Researcher: A loop arginine lies beside a patch of hydrophobic residues on our target, an FHA domain-containing protein from Actinomycetes. The binder is an antibody Fv, numbered sequentially along each chain.

Target: MKSPFDAQPSVTVAGGAAIGRNPASVGGRTPVVIASPGRLLSRTHVLVDVDENGRILVTDADSANGVELDMTPPVQLTPGVPCVIAPGTTLVLGDVRCTIRLV

Starting antibody: VH: EVQLVESGGGVVQPGGSLRLSCAASGFTFSSSVMHWVRQAPGKGLEWVSVISGSVGYTYYADSVKGRFSISRDDSKNSLYLQMNSLRTEDTALYYCAKLRIPLPWEIGENNPGLDVWGQGTTVTVSS VL: QSVLTQPPSASGTPGQRVTISCSGSSSNIGSYNVNWYQQLPGTAPKLLIYSNNNRPSGVPDRFSGSKSGTSASLAISGLQSEDEADYYCAAGEKKNALVFGGGTKLTVL

Predicted starting complex, target first:
Amino acid sequence: MKSPFDAQPSVTVAGGAAIGRNPASVGGRTPVVIASPGRLLSRTHVLVDVDENGRILVTDADSANGVELDMTPPVQLTPGVPCVIAPGTTLVLGDVRCTIRLV
Amino acid sequence: EVQLVESGGGVVQPGGSLRLSCAASGFTFSSSVMHWVRQAPGKGLEWVSVISGSVGYTYYADSVKGRFSISRDDSKNSLYLQMNSLRTEDTALYYCAKLRIPLPWEIGENNPGLDVWGQGTTVTVSS
Amino acid sequence: QSVLTQPPSASGTPGQRVTISCSGSSSNIGSYNVNWYQQLPGTAPKLLIYSNNNRPSGVPDRFSGSKSGTSASLAISGLQSEDEADYYCAAGEKKNALVFGGGTKLTVL
Repeated sequence: MKSPFDAQPSVTVAGGAAIGRNPASVGGRTPVVIASPGRLLSRTHVLVDVDENGRILVTDADSANGVELDMTPPVQLTPGVPCVIAPGTTLVLGDVRCTIRLV
Repeated sequence: EVQLVESGGGVVQPGGSLRLSCAASGFTFSSSVMHWVRQAPGKGLEWVSVISGSVGYTYYADSVKGRFSISRDDSKNSLYLQMNSLRTEDTALYYCAKLRIPLPWEIGENNPGLDVWGQGTTVTVSS
Repeated sequence: QSVLTQPPSASGTPGQRVTISCSGSSSNIGSYNVNWYQQLPGTAPKLLIYSNNNRPSGVPDRFSGSKSGTSASLAISGLQSEDEADYYCAAGEKKNALVFGGGTKLTVL
């Protein structure tokens, strides 16, 4: 729940993304910086990719606080193991929430 | 078809080093998550290490951290395990294994399972 | 020792139903899907059940899995002599990629 109470701007990337507090360009992915007021978001927290079959894959990039999918019931990711998500799935990344869509 | 073949096992004294190899064929290696799992004689399975595809994030069991190093060479379809500072308790049959690729409808699958295993290569650490 | 607890052995006669339990915690079975592996004597393990209760192609429907809370179970109905093997449960865990149970040696009498 809590993402910060202000809405985050949408970021659109071609190809993969590396999301975090200060992410590097990992494997040619676009760094996507998100503010983490509580500092519970890792520098590079989660990787987001789209595979050759159009699946959205999210991978916990050895984050300190893990990656959880906001589903019913919630789903915890295994670090380093890509997980398929549906478009519109919200990721819980420590004190930050990110919703992933295809455009 | 899909195959994994381990090699590089042998007999070594405590404190020694070995490098295991795993040759992969029949699938797209560069995107695959690969594991090492070992089995001491007469004992159960013990997870050792994993390397993710494309970016190469690695994780290790506590028992091997700092001594073992997993790596891959995607141009050679090969997985490696560098084992240093070997101990007698590292004696085991070492398997490489491939993580199963979830089907498109397996939304939220967080532990897909190891669907392909090699035959194993034996490491013996003894004086 | 093993993070996931299995009975060290189980037995049954042909035609019987046998279950093998796997007990864990909220940090593994409670949060992650469970897989089962069959290891026939002298061979590599084989994925038997994935995602708690699904069978890979080629696995007979007399093998079934279930999960409840922090425990999982493998059931084998219509037990056959070729089912004599070691069986391992496995789950994910936040601090490790995989954890295995200690294994259950199934004997067919």

Modeller: All structures and binding outcomes here are computed rather than measured.

Researcher: Heavy-chain Tyr59, in CDR-H2, touches target Pro79 and hydrogen-bonds to the Asp62 and Gly80 backbones. Does p.Tyr59Arg tighten or loosen the modelled complex?

Modeller: It tightens the modelled complex and becomes the incumbent, the design to build on. Arginine keeps the Pro79 contact and forms a salt bridge with target Asp62, which probably explains the gain. Nearby, heavy-chain Tyr57 trades target Val26 and Leu47 for Asp62, Pro79 and Gly80.

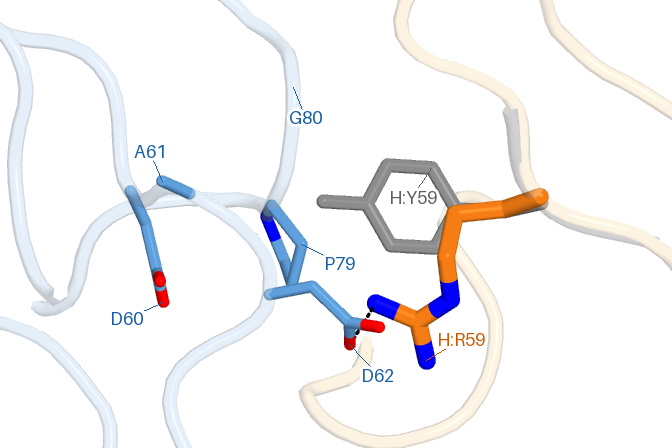
Heavy-chain p.Tyr59Arg, with the old side chain gray, the new one orange, and target residues including Asp62 and Pro79 blue. The close-ups each come from a single predicted structure, whose polar contacts are dashed; the discussion ignores those that don't recur across predictions.

Researcher: In CDR-H3, heavy-chain Glu109 grazes target Cys83, while heavy-chain Asn110 touches target Val75 and hydrogen-bonds with Gln76 and Thr78. What affinity change is expected from p.Glu109Gly with p.Asn110Ser?

Modeller: A predicted decrease. The pose changes, Gly109 has no stable contact, and Ser110 only skims Thr78. Losing the hydrogen bonds may matter, but neither mutation is isolated.

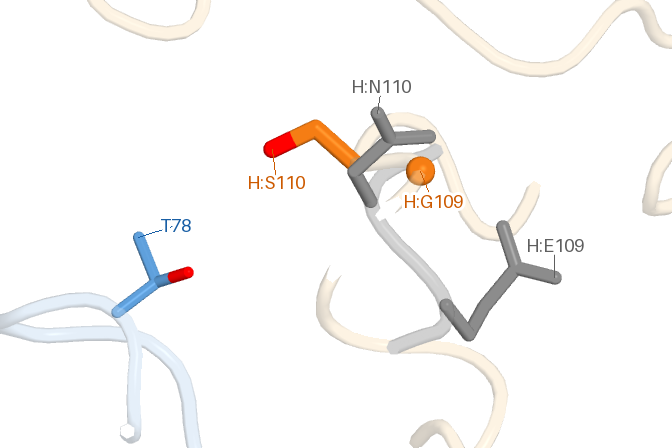
Heavy-chain p.Glu109Gly and p.Asn110Ser near target Thr78, with the old binder overlaid on the new pose.

Researcher: Heavy-chain Val55, in CDR-H2, rests against target Leu47. Would p.Val55Asp compromise the hold?

Modeller: Yes, the prediction is weaker. Aspartate keeps that contact and gains a salt bridge with target Arg29, but stripping water from a charge beside leucine may cost more than the bridge repays.

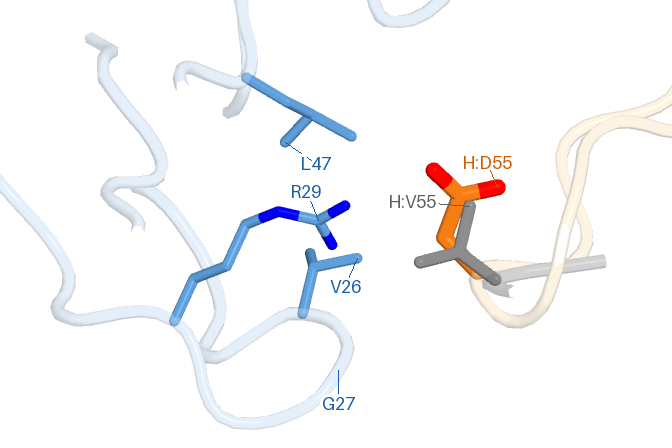
Heavy-chain p.Val55Asp near target Val26, Arg29 and Leu47.

Researcher: Heavy-chain Ser54 brushes target Arg29, and light-chain Gly92, in CDR-L3, has no lasting contact. Would you expect p.Ser54Asp with p.Gly92Thr to loosen the hold?

Modeller: No, the predicted hold tightens, and both join the incumbent. Asp54 forms a salt bridge with Arg29 and Thr92 meets target Thr78, although light-chain Lys94 loses a hydrogen bond to target Asn65. Either mutation, or both, could be responsible.

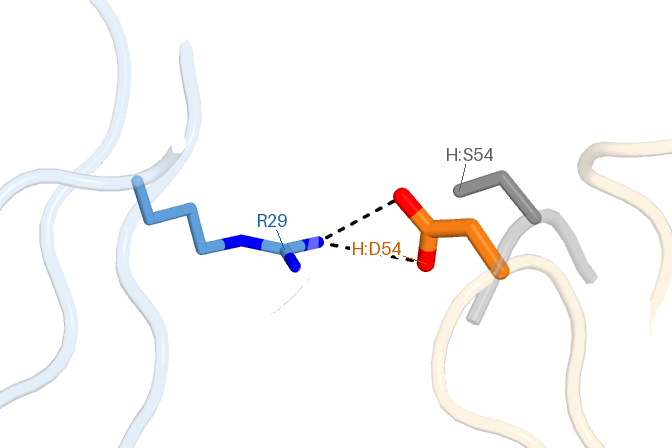
Heavy-chain p.Ser54Asp beside target Arg29.

Researcher: Heavy-chain Leu103, in CDR-H3, lightly touches target Arg55 and Val84. Is p.Leu103Gly better, worse or the same as the incumbent?

Modeller: The same in predicted binding, so leucine stays. Glycine makes the same faint contacts, suggesting that this side chain contributes little.

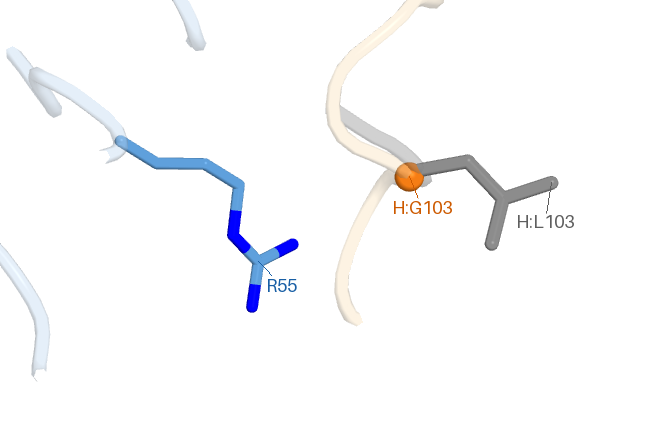
Heavy-chain p.Leu103Gly near target Arg55.

Researcher: Heavy-chain Asn110 still bonds with target Gln76 and Thr78, and light-chain Thr92 touches that same threonine. Does p.Asn110Ser with p.Thr92Arg tighten or loosen the complex?

Modeller: It loosens the modelled complex. Arg92 hydrogen-bonds to Thr78, but Ser110 loses both bonds, and heavy-chain Pro112 leaves target Val81. Both weakened variants containing Ser110 point to asparagine's value without proving it.

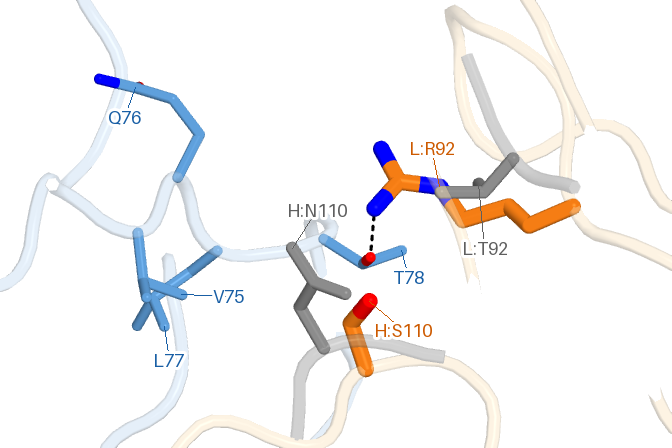
Heavy-chain p.Asn110Ser and light-chain p.Thr92Arg along target Val75 to Thr78.

Researcher: Heavy-chain Val55 now contacts target Val26 and Leu47. What is the expected affinity change for p.Val55Ile?

Modeller: None to speak of, so valine stays. Isoleucine also reaches target Ala61, but one extra carbon apparently adds too little.

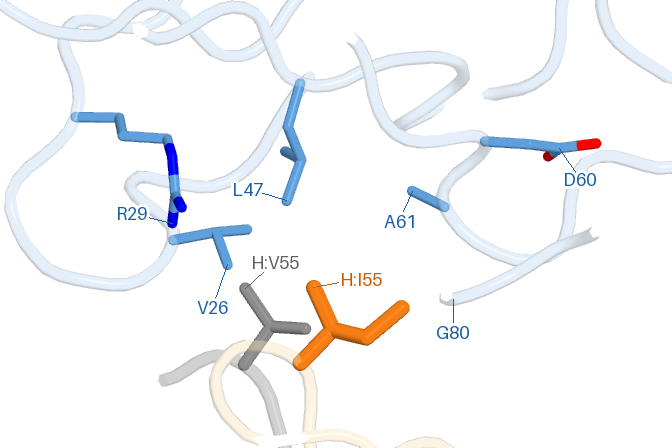
Heavy-chain p.Val55Ile among target Val26, Leu47 and Ala61.

Researcher: Would heavy-chain p.Val55Phe, replacing the same valine against Val26 and Leu47, compromise the hold?

Modeller: Unlikely; the hold is predicted to tighten, and Phe55 is carried forward. Its ring keeps both contacts and adds target Thr59, Ala61 and Gly80, probably covering this largely nonpolar patch more fully.

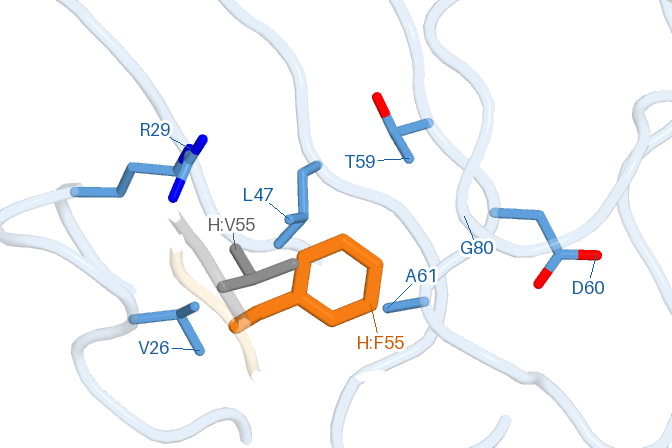
Heavy-chain p.Val55Phe among target Val26, Leu47, Thr59, Ala61 and Gly80.

Researcher: Heavy-chain Asp54 pairs with target Arg29, and light-chain Thr92 lies against target Thr78. Would you expect p.Asp54Leu with p.Thr92His to loosen the hold?

Modeller: Yes, the predicted loss is large. His92 still meets Thr78, while Leu54 exchanges the salt bridge for contact with target Pro82. The missing charge pair is a plausible cause, though histidine may contribute.

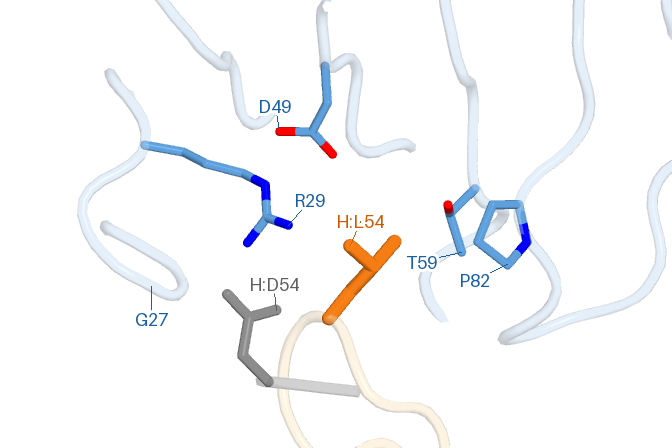
Heavy-chain p.Asp54Leu near target Arg29 and Pro82.

Researcher: Heavy-chain Tyr57 lies across target Asp62, Pro79 and Gly80. Is p.Tyr57Lys better, worse or the same?

Modeller: Worse in predicted binding. Lysine finds no steady partner despite the nearby aspartate, perhaps because a flexible chain cannot replace the ring's broad face.

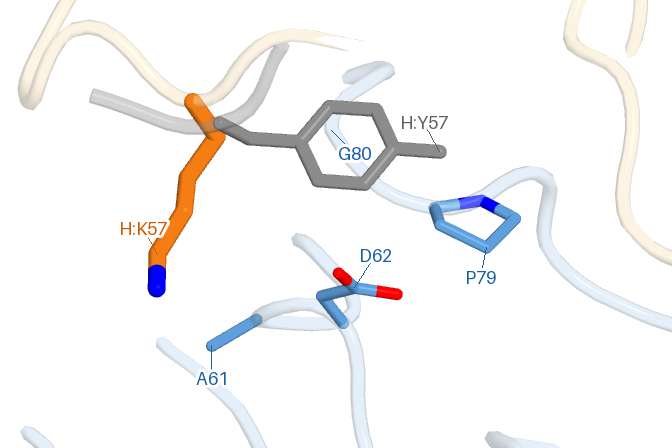
Heavy-chain p.Tyr57Lys near target Asp62, Pro79 and Gly80.

Researcher: Heavy-chain Gly108, in CDR-H3, shares a backbone-to-backbone hydrogen bond with target Val84, while light-chain Thr92 touches target Thr78. Does p.Gly108Leu with p.Thr92Tyr tighten or loosen the complex?

Modeller: It greatly loosens the modelled complex. The antibody cannot be placed reliably, so contacts offer no explanation. Leucine might obstruct the close backbone approach, or tyrosine might crowd its surroundings.

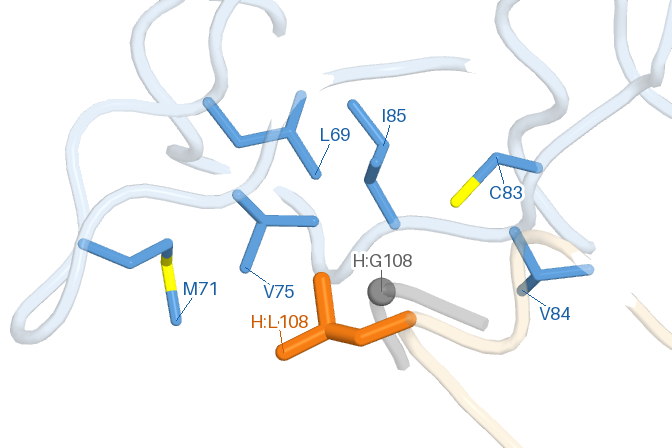
Heavy-chain p.Gly108Leu with target Cys83, Val84 and Ile85.

Researcher: Back to heavy-chain Tyr57, over target Asp62, Pro79 and Gly80: what affinity change is expected from p.Tyr57Phe?

Modeller: Essentially none is predicted, and tyrosine stays. Phenylalanine only grazes Asp62, so the contacts don't explain the tolerance. Compared with lysine, it suggests that the ring matters more than the hydroxyl.

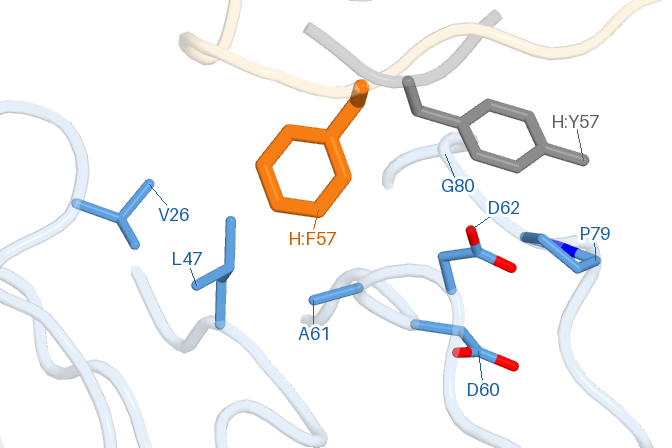
Heavy-chain p.Tyr57Phe near target Asp62, Pro79 and Gly80.

Researcher: Heavy-chain Phe55 covers the patch around target Leu47, and light-chain Tyr32, in CDR-L1, touches target Thr78. Would p.Phe55Trp with p.Tyr32Phe compromise the hold?

Modeller: Unlikely; the computed hold stays about the same, and neither is kept. Trp55 covers the same residues, while Phe32 retains Thr78 and adds target Gln76. Both aromatic swaps seem tolerated, though opposing effects could cancel.

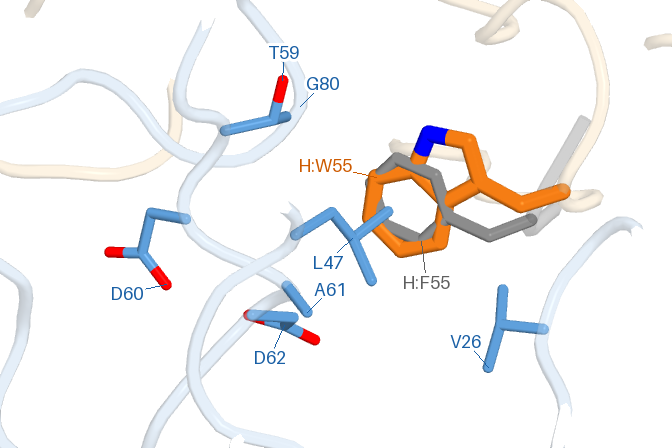
Heavy-chain p.Phe55Trp among target Val26, Leu47, Thr59, Ala61 and Gly80.

Researcher: Heavy-chain Ile107, in CDR-H3, nestles against target Met71, Val84, Ile85 and Ala86. Would you expect p.Ile107Val to loosen the hold?

Modeller: No, the predicted hold is about unchanged, so isoleucine stays. Valine keeps Met71 and Ile85, which may suffice. New contacts elsewhere, including a salt bridge from light-chain Lys95 to target Asp62, could also compensate.

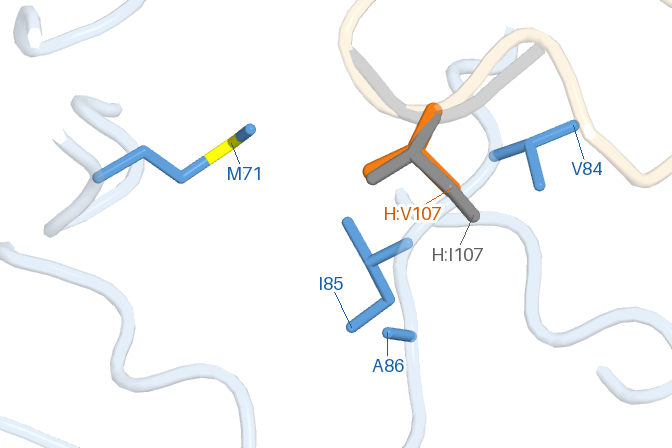
Heavy-chain p.Ile107Val beside target Met71, Val84, Ile85 and Ala86.

Researcher: Light-chain Tyr32 leans on target Thr78. Is p.Tyr32Thr better, worse or the same?

Modeller: The same by prediction, and it is not adopted. Threonine makes no persistent contact, so this ring appears dispensable.

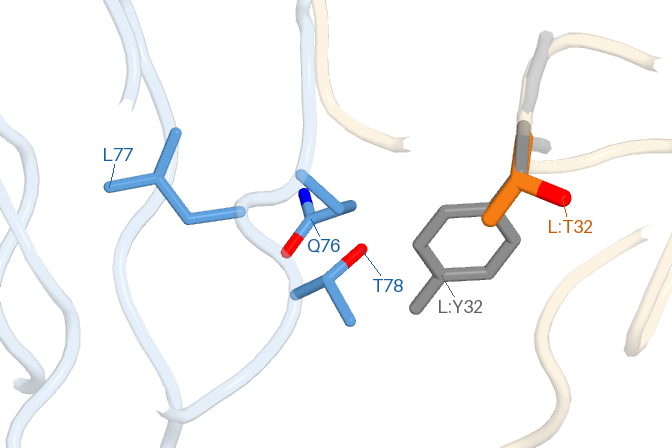
Light-chain p.Tyr32Thr near target Gln76, Leu77 and Thr78.

Researcher: Heavy-chain Ile107 still meets target Met71 and Val84 through Ala86. Does p.Ile107Leu tighten or loosen the complex?

Modeller: Neither; modelled binding is similar, and the incumbent stands. Leucine loses Met71 but keeps the rest, suggesting some freedom in hydrophobic shape.

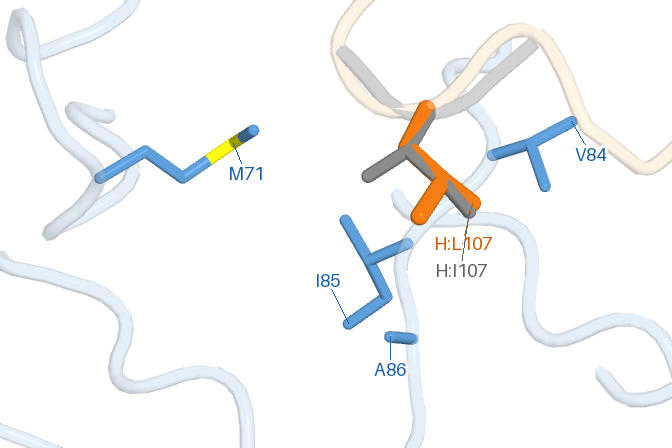
Heavy-chain p.Ile107Leu beside target Met71, Val84, Ile85 and Ala86.

Researcher: Starting from those same isoleucine contacts, what affinity change is expected for heavy-chain p.Ile107Gly?

Modeller: A large predicted decrease. Glycine maintains no contact with the target. Since valine and leucine both serve, lost hydrophobic packing is the likely cause, perhaps compounded by greater loop flexibility.

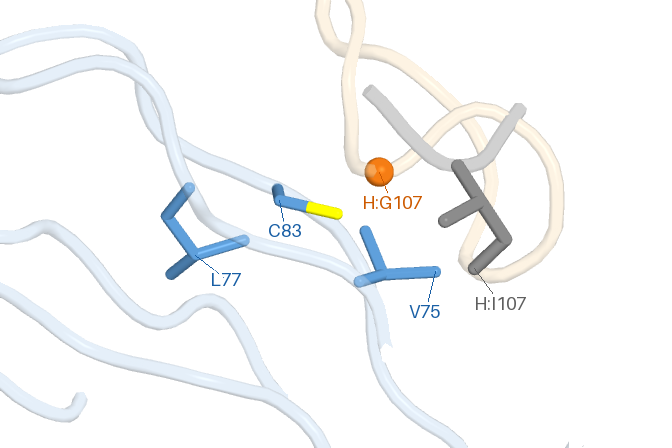
Heavy-chain p.Ile107Gly near target Val75, Leu77 and Cys83, with the old binder overlaid on the new pose.

Researcher: Which design comes out best overall?

Modeller: The one carrying heavy-chain p.Ser54Asp, p.Val55Phe and p.Tyr59Arg with light-chain p.Gly92Thr. It is predicted to bind far better than the start, with a confidently modelled interface.

Final antibody: VH: EVQLVESGGGVVQPGGSLRLSCAASGFTFSSSVMHWVRQAPGKGLEWVSVISGDFGYTRYADSVKGRFSISRDDSKNSLYLQMNSLRTEDTALYYCAKLRIPLPWEIGENNPGLDVWGQGTTVTVSS VL: QSVLTQPPSASGTPGQRVTISCSGSSSNIGSYNVNWYQQLPGTAPKLLIYSNNNRPSGVPDRFSGSKSGTSASLAISGLQSEDEADYYCAATEKKNALVFGGGTKLTVL

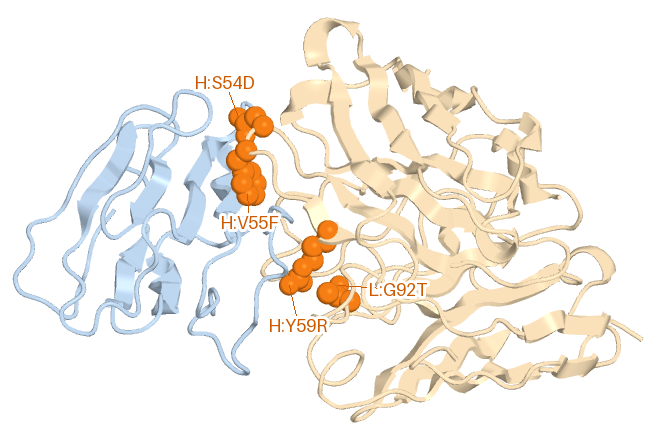
The final complex, with the target pale blue, the binder pale orange, and side chains that differ from the start as orange spheres.

Researcher: What does this target want from a binder?

Modeller: In heavy-chain CDR-H2, the predictions favor an aromatic ring at 55 over target Val26 and Leu47, and another at 57. They favor arginine over tyrosine at 59, although its salt bridge with target Asp62 is absent from the final interface. Heavy-chain Asp54 facing target Arg29 and light-chain Thr92 against target Thr78 are favored as a pair.

In heavy-chain CDR-H3, they favor an aliphatic side chain at 107 against target Ile85 and its neighbors. Gly108 and Asn110 seem worth preserving for their hydrogen bonds, though that evidence comes from paired mutations. Heavy-chain Leu103 and light-chain Tyr32 look more forgiving.

On the heavy chain, the predictions argue against glycine at 107, lysine at 57 and aspartate at 55, where even a new salt bridge fails to make up for a hydrophobic side chain.